# Variants of a nanobody against a bacterial N-acetyltransferase

The target, a bacterial N-acetyltransferase: MSNEGLEIRHHDEGSQGEYRAHLSNSDKIGRLTWKKRGENVRVADHTLVPKEIGGRGIAAALVDALIKDARQEGFKIVPQCSYVEKKFDEHPEWSDLRAL

The starting nanobody, numbered sequentially rather than by an antibody scheme: EVQLVESGGGLVQPGGSLRLSCAASGFKISHYAMSWVRQAPGKGLEWIGRIYFFGKPDYNPSLKSLVTISRDNSKNTLYLQMNSLRAEDTATYYCARAGDDDGGDGIDELEYWGQGTTVTVSS

A model of the two together, with the target as the first chain:
Amino acid sequence: MSNEGLEIRHHDEGSQGEYRAHLSNSDKIGRLTWKKRGENVRVADHTLVPKEIGGRGIAAALVDALIKDARQEGFKIVPQCSYVEKKFDEHPEWSDLRAL
Amino acid sequence: EVQLVESGGGLVQPGGSLRLSCAASGFKISHYAMSWVRQAPGKGLEWIGRIYFFGKPDYNPSLKSLVTISRDNSKNTLYLQMNSLRAEDTATYYCARAGDDDGGDGIDELEYWGQGTTVTVSS
């Protein structure tokens, strides 16, 4: 279990998917969606955190989960969402995971 | 009322270490992303790092080896540990909290600021 009752669940439909951030004390859910491009690339297209649970870093936790999966599964990421692009800019160590 | 009060600044010799504190009131720091930002004399704001509500810190890569951000939720206090200080680390150091409707990651998303504490690194 992650700290402060945060759990990231991944819903993978093959051609697209969604990471979902669940809090133990709220029914609001943060979301990061992706779409497959070819065999080995995920296009991260939307990051959505309800205002009721904002200002906490939930979007960062969603991106962290995507990055961990990229390391483990060997895909690259197109940061189409501006939030994800900002995180890549802040993390030069992720540059090998970035696709154009 | 949200309040942030930094302390622990002062004069320190090059190569020294210093721990800054930020006492928060009006909210629980365990519920928000908290940030440290500094401003050297005559320069713009430079983001140092943040700690997310789930306890993970994230740092400016140019400063990552020199700083550690931590918190004590029971004291509602954020800390900045600085090591191997250099003259260029002379600055006013601020703690800040994101607004409720932001992700908590950028200087432009920081809504509540402390008054700052000044660190001078000099022989």

All structures and effects on binding described here were computed, not measured.

## Mutant 1: D102G and D105Y

With D102G and D105Y in CDR3, the nanobody was predicted to bind more weakly than the starting design. Its Asp102 had made a backbone hydrogen bond with target Gly55, while its Asp105 had rested against and hydrogen-bonded to target Tyr83. The mutant could not be placed reliably, so extra flexibility from glycine and extra bulk from tyrosine both remained possible causes.

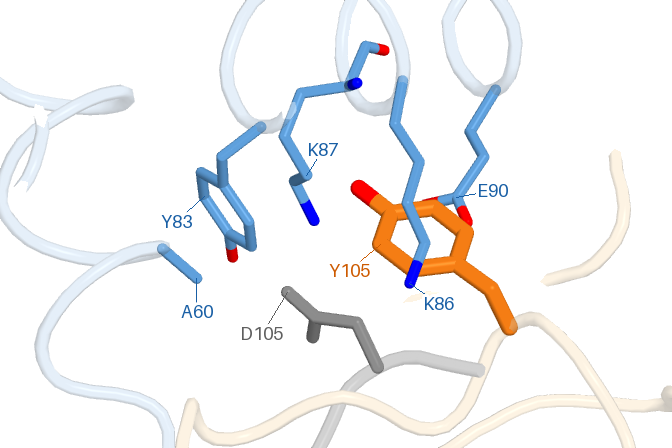
D105Y overlaid on the earlier pose, with the old side chain gray, the new one orange, and target residues including Tyr83 and Lys87 blue. Throughout, dashed lines are the polar contacts of just the one model drawn; the text follows the consensus of the predictions, so the two can differ.

## Mutant 2: F54N

The CDR2 substitution F54N was predicted to be severely damaging. Binder Phe54 had lain against target Leu6, Gly57 and Ala61, and with asparagine no convincing complex emerged. A small, polar amide was probably a poor cover for this largely nonpolar patch.

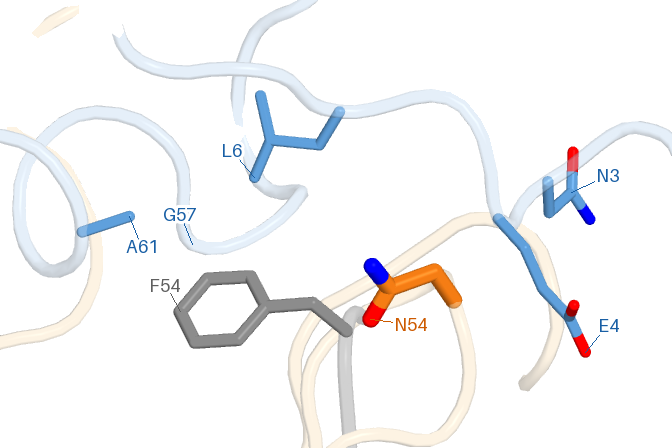
F54N beside target Leu6, Gly57 and Ala61.

## Mutant 3: F54Y

With F54Y at the same position, the nanobody was predicted to bind more tightly. The tyrosine kept the packing against target Leu6 and Ala61, reached Asn3, and hydrogen-bonded to the target backbone at Gly57 and Ala61. The likely advantage was that it preserved the aromatic ring while adding a hydroxyl able to pair with main-chain groups. This became the best design so far.

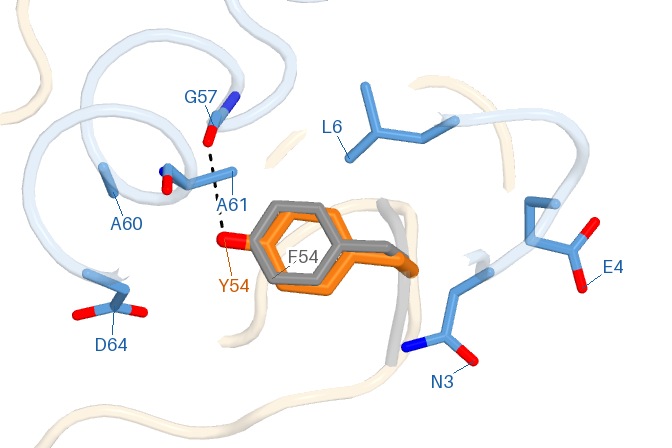
F54Y among target Asn3, Leu6, Gly57 and Ala61.

## Mutant 4: Y54R

Y54R made the new design far less likely to bind, by the model. It removed the ring that covered target Leu6 and Ala61, along with the hydroxyl, and left no dependable pose. Arginine can donate hydrogen bonds too, but its flexible, charged side chain presumably could not replace the ring's packing.

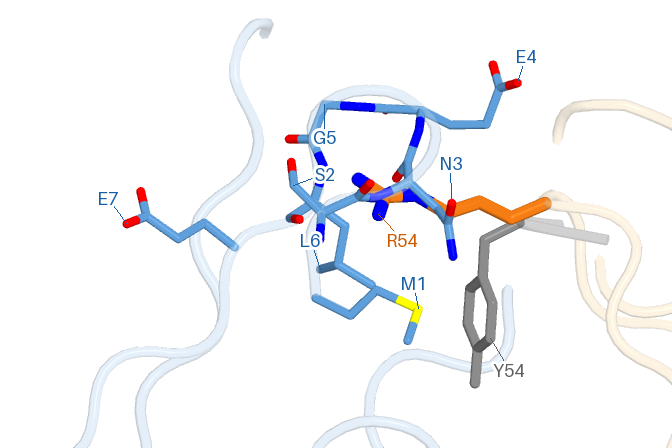
Y54R overlaid on the earlier pose, near target residues Met1 through Glu7.

## Mutant 5: K56G

K56G, further along CDR2, was predicted to destabilize the complex greatly. Binder Lys56 had formed a salt bridge with Asp64 on a target helix, and the glycine mutant had no well-defined binding mode. Losing the charge pair was the simplest explanation, although glycine may also have loosened the loop.

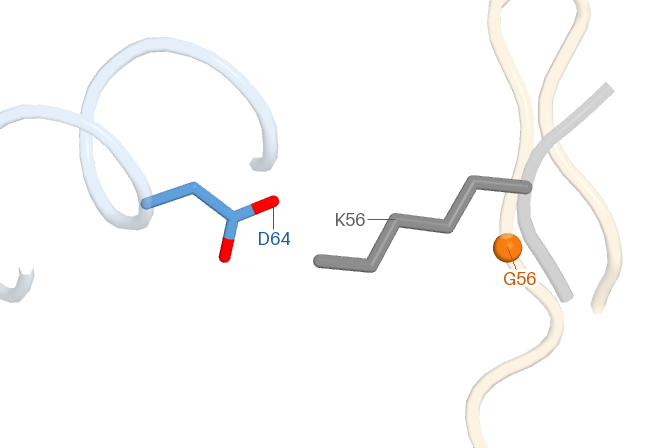
K56G opposite target Asp64.

## Mutant 6: A33L

Much weaker binding was predicted for A33L in CDR1. Binder Ala33 had sat against target Arg56, with its backbone hydrogen-bonded to that of target Gly55. Such a close approach probably left little room for leucine, though the mutant's placement was too uncertain to demonstrate a clash.

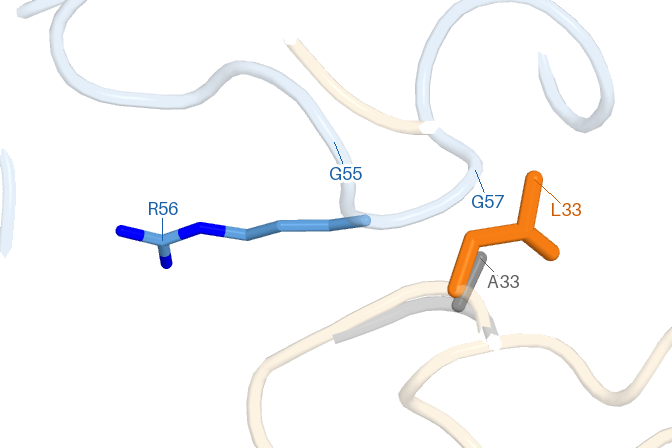
A33L superimposed on the earlier pose, with target Gly55, Arg56 and Gly57.

## Mutant 7: H31E, D101V and G104P

Combining H31E in CDR1 with D101V and G104P in CDR3 was predicted to be advantageous. Binder residue 31 only grazed target Arg56, before and after. Val101 gave up the aspartate's contact with target Lys51, while Pro104 met target Lys86, where glycine had made no lasting contact. The binder's unchanged Asp102 also gained packing against target Gly54 and hydrogen bonds to the target backbone at Gly55 and Arg56.

Proline restricts backbone motion and may have steadied a useful loop shape, but no substitution was tested alone. All three were carried forward.

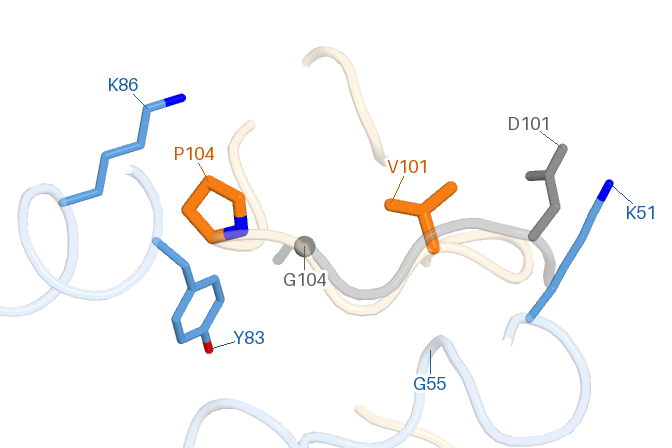
G104P and D101V with target Lys51, Gly55, Tyr83 and Lys86.

## Mutant 8: Y52H and D58N

The CDR2 pair Y52H and D58N was predicted to weaken binding sharply relative to the best design so far. Binder Tyr52 had covered target Gly57 and Ala60 and hydrogen-bonded to target Lys87. Binder Asp58 had formed a salt bridge with that same lysine and a hydrogen bond with target His91.

No trustworthy pose remained. Neutralizing the aspartate should have eased repulsion from nearby target Glu90, but disturbing both partners of the lysine may have cost much more.

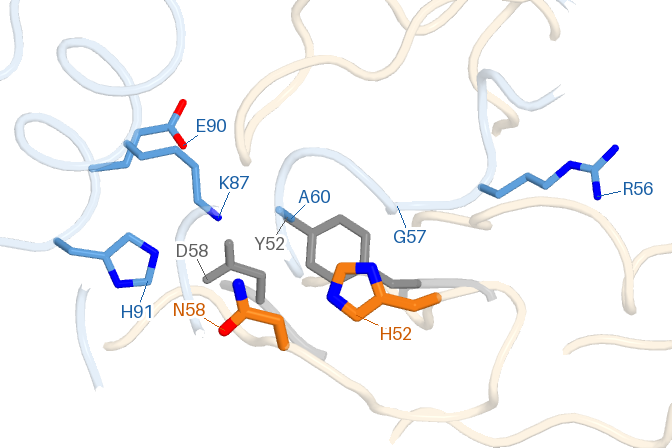
Y52H and D58N with target Gly57, Ala60, Lys87, Glu90 and His91.

## Mutant 9: Y54W and D100E

Together, Y54W in CDR2 and D100E in CDR3 were predicted to be strongly destabilizing. Tryptophan still covered target Leu6, Gly57 and Ala61, but lacked tyrosine's hydrogen bonds to the backbone. Binder residue 100 stayed peripheral. Meanwhile, binder Asp102 traded its contacts with target Gly54, Gly55 and Arg56 for ones with Pro50 and Lys51. The result fit a role for the tyrosine hydroxyl, although the CDR3 rearrangement could also have contributed.

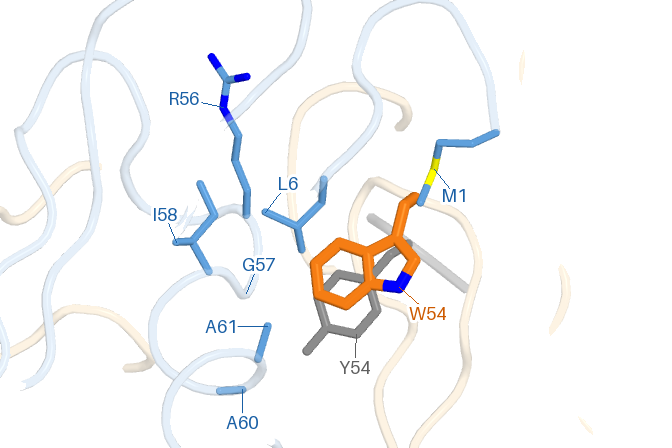
Y54W against target Leu6, Gly57 and Ala61.

## Mutant 10: G103M and D105I

G103M and D105I, both in CDR3, were predicted to stabilize the complex. Binder Gly103 had only brushed target Tyr83, whereas methionine reached target Thr47, Leu48, Val49, Ala59 and Tyr83. Binder Asp105 had no consistent partner by this stage, and isoleucine settled against target Tyr83, Lys86, Lys87 and Glu90. Binder Asp102 lost several contacts, but target Gly55 gained a backbone hydrogen bond with binder Val101 and packing from binder Pro104.

Burial of more nonpolar surface was the likely benefit. Methionine can bend to fit an irregular hydrophobic site, and isoleucine can lie along the hydrocarbon stems of charged residues. Their separate shares were unknown, and both were kept in the best design so far.

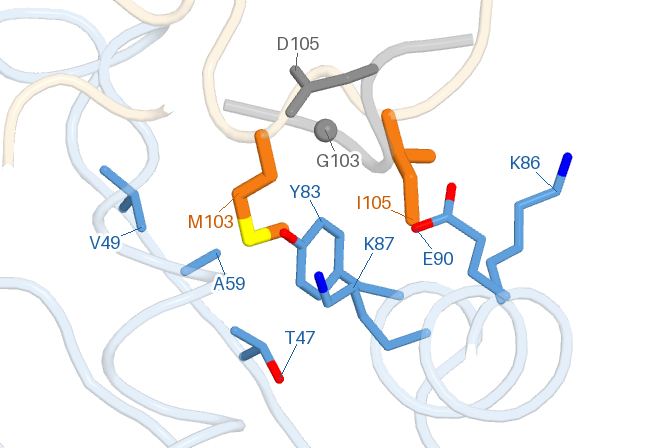
G103M and D105I with target Thr47, Val49, Ala59, Tyr83, Lys86 and Lys87.

## Mutant 11: Y52V

By the model, Y52V in CDR2 left the nanobody much less likely to bind. No reliable complex was found. Valine could not supply tyrosine's hydrogen bond to target Lys87 and was probably too short to cover target Gly57 and Ala60. The added CDR3 packing evidently did not compensate.

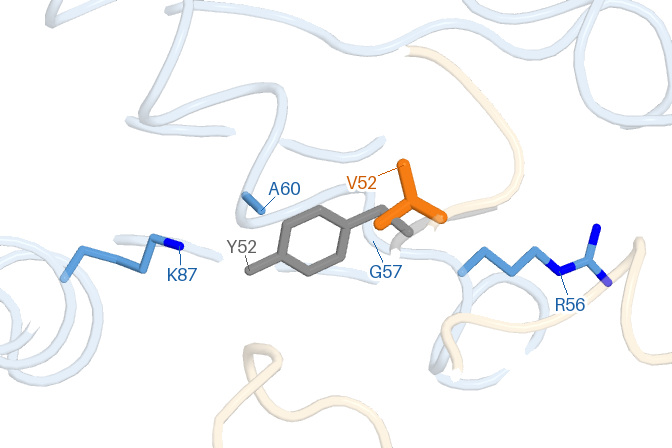
Y52V near target Gly57, Ala60 and Lys87.

## Mutant 12: Y54I and D102L

Pairing Y54I in CDR2 with D102L in CDR3 was predicted to be highly damaging. Binder Tyr54 had contacted target Met1, Leu6, Gly57 and Ala61, while binder Asp102 now merely skimmed the target loop around Pro50. Loss of the ring and hydroxyl was therefore the stronger suspect, but the paired change and an unresolved pose left this unproven.

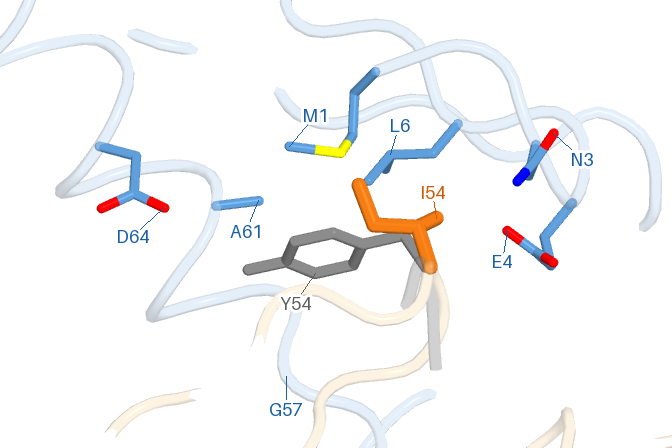
Y54I overlaid on the earlier pose, with target Met1, Leu6, Gly57 and Ala61.

## Mutant 13: F53M

The CDR2 mutant F53M was predicted to bind far more weakly. Binder Phe53 had nestled among target Leu6, Leu23, Arg56 and Ile58. Methionine retained the packing and backbone hydrogen bond with the arginine but lost the aliphatic partners. The effect spread: binder Ala33 lost contact with target Arg56, and binder Tyr54 lost target Met1 and its hydrogen bond to Gly57. Hydrophobicity alone seemed insufficient here, perhaps because the flat, rigid ring also positioned its neighbors.

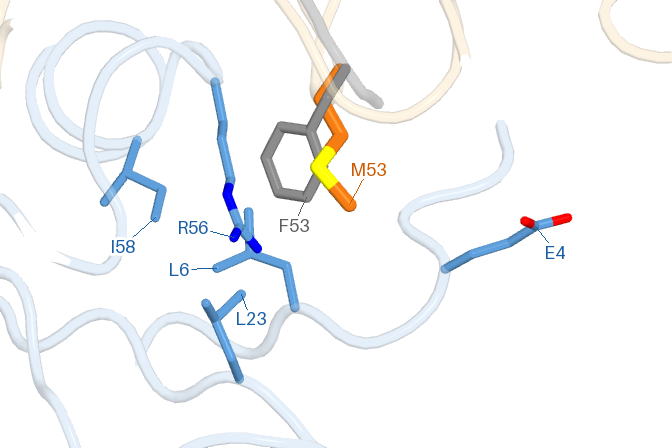
F53M among target Leu6, Leu23, Arg56 and Ile58.

## Mutant 14: Y52D and Y54Q

A large destabilization was predicted for Y52D with Y54Q. These CDR2 tyrosines had jointly covered target Gly57, Ala60 and Ala61 while supplying hydrogen bonds. Aspartate and glutamine can form hydrogen bonds but offer no broad nonpolar face, which may explain why the model found no credible arrangement.

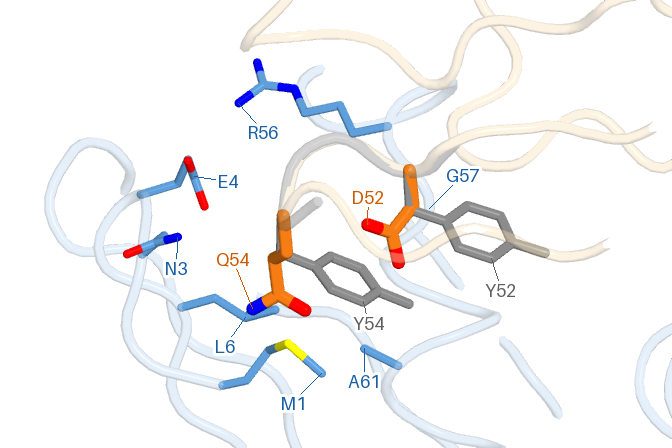
Y52D and Y54Q superimposed on the earlier pose, near target Leu6, Arg56, Gly57 and Ala61.

## Mutant 15: D58F

D58F in CDR2 made binding much less likely in the model. Phenylalanine could reproduce neither the salt bridge to target Lys87 nor the hydrogen bond to target His91, and the pose became uncertain. As with mutant 8, this suggested that aspartate suited the site despite the like charge of target Glu90, although the ring's bulk may have added to the harm.

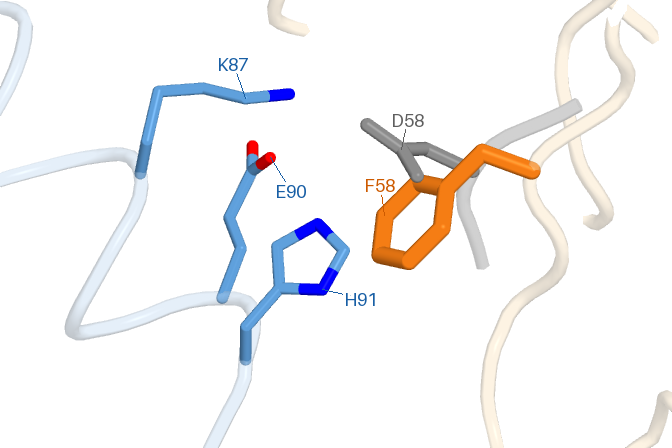
D58F facing target Lys87, Glu90 and His91.

## Mutant 16: Y52V, F53H and Y54I

The triple substitution Y52V, F53H and Y54I was predicted to weaken binding greatly. It altered the whole CDR2 aromatic run that had engaged target Leu6, Leu23 and the stretch from Arg56 to Ala61, and no clear pose survived. Y52V had been very damaging by itself, so little could be learned about the other two.

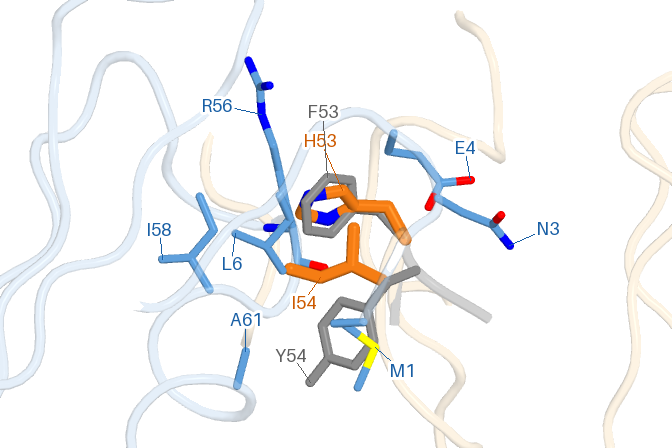
F53H and Y54I overlaid on the earlier pose, with target Leu6, Arg56, Ile58 and Ala61.

## Mutant 17: R50K, M103H and I105L

R50K in CDR2, with M103H and I105L in CDR3, was predicted to destabilize the complex severely. Binder Lys50 did not maintain arginine's salt bridge to target Glu90. His103 made only glancing contact with target Thr47 and Tyr83, and Leu105 scarcely reached target Lys86. Binder Phe53 also lost target Ile58, and binder Val101 and Pro104 lost their contacts with target Gly55.

The blame could not be divided, but even the conservative substitutions lost contacts, suggesting that reach and shape mattered as well as chemical class.

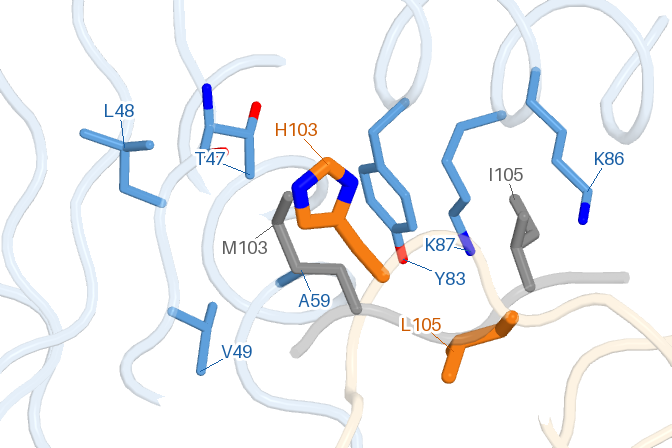
M103H and I105L with target Thr47, Val49, Tyr83 and Lys86.

## Mutant 18: S30D, A33I and Y52V

With S30D and A33I in CDR1 and Y52V in CDR2, the nanobody was far less likely to bind, by the model. Binder Ser30 had no regular target partner. Isoleucine at 33, like leucine earlier, may have crowded target Gly55 and Arg56. The pose was unreliable, however, and Y52V alone could have accounted for the outcome.

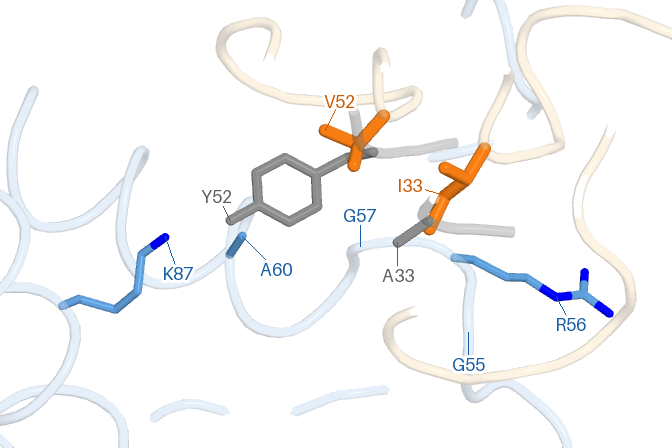
A33I and Y52V near target Gly55, Arg56, Gly57 and Lys87.

## Mutant 19: Y32F, Y54W and D102K

Y32F, Y54W and D102K, one in each CDR, were predicted to be very damaging together. Binder Tyr32 and Asp102 had only lightly touched the target loop around Gly55, whereas binder Tyr54 had been closely engaged. Tryptophan had lacked that tyrosine's hydrogen bonds in mutant 9 and may have done so again, but without a dependable pose the contacts could not settle the cause.

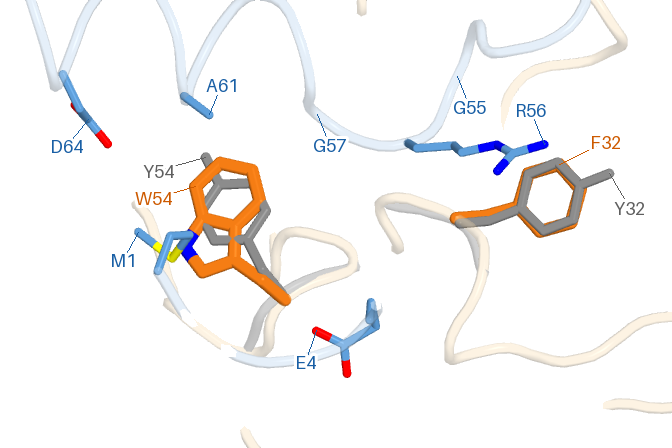
Y32F and Y54W superimposed on the earlier pose, with target Gly55, Arg56, Gly57 and Ala61.

## The best design overall

Mutant 10 ranked highest and was predicted to bind much more tightly than the starting nanobody, with a confidently modelled interface. It carried H31E, F54Y, D101V, G103M, G104P and D105I.

Its sequence: EVQLVESGGGLVQPGGSLRLSCAASGFKISEYAMSWVRQAPGKGLEWIGRIYFYGKPDYNPSLKSLVTISRDNSKNTLYLQMNSLRAEDTATYYCARAGDVDMPIGIDELEYWGQGTTVTVSS

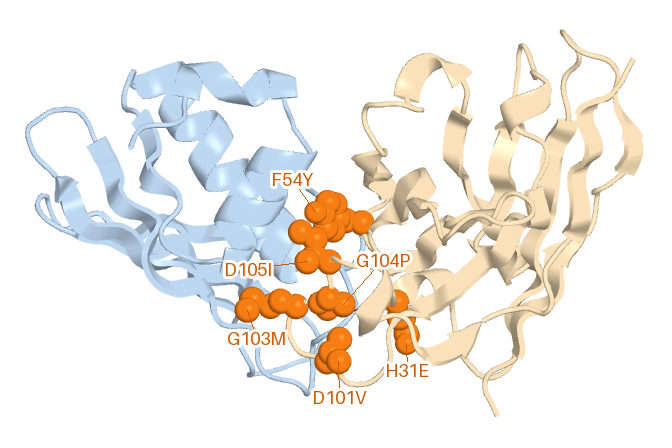
The whole final complex, with the target pale blue, the binder pale orange, and side chains that differ from the start as orange spheres.

## What this target wants from a binder

The predictions favored an aromatic core in CDR2. Binder Tyr52 combined packing with a hydrogen bond to target Lys87, and binder Phe53 fitted against target Leu6, Leu23 and Ile58. At binder position 54, tyrosine ranked above phenylalanine, probably because it also bonded to the target backbone.

Around that core, the favored designs kept complementary charges, pairing binder Lys56 with target Asp64, binder Asp58 with target Lys87, and binder Arg50 with target Glu90. The arginine was never changed alone, so its importance was less certain. In CDR1, a small Ala33 suited the close approach to target Gly55.

In CDR3, the predictions favored nonpolar side chains, with Met103 reaching toward target Val49 and Tyr83, and Ile105 lying along the helix bearing target Lys86 and Lys87. Binder Val101 and Pro104 sat against target Gly55. These residues arrived in groups, so the evidence supported the combinations rather than any one member, and nothing showed that the accompanying H31E helped.

By the model, the changes to avoid in the binder were adding bulk at 33, removing the rings at 52 to 54, and giving up the charges at 56 and 58. Tryptophan at 54 also fared poorly, though it was only tried alongside other substitutions.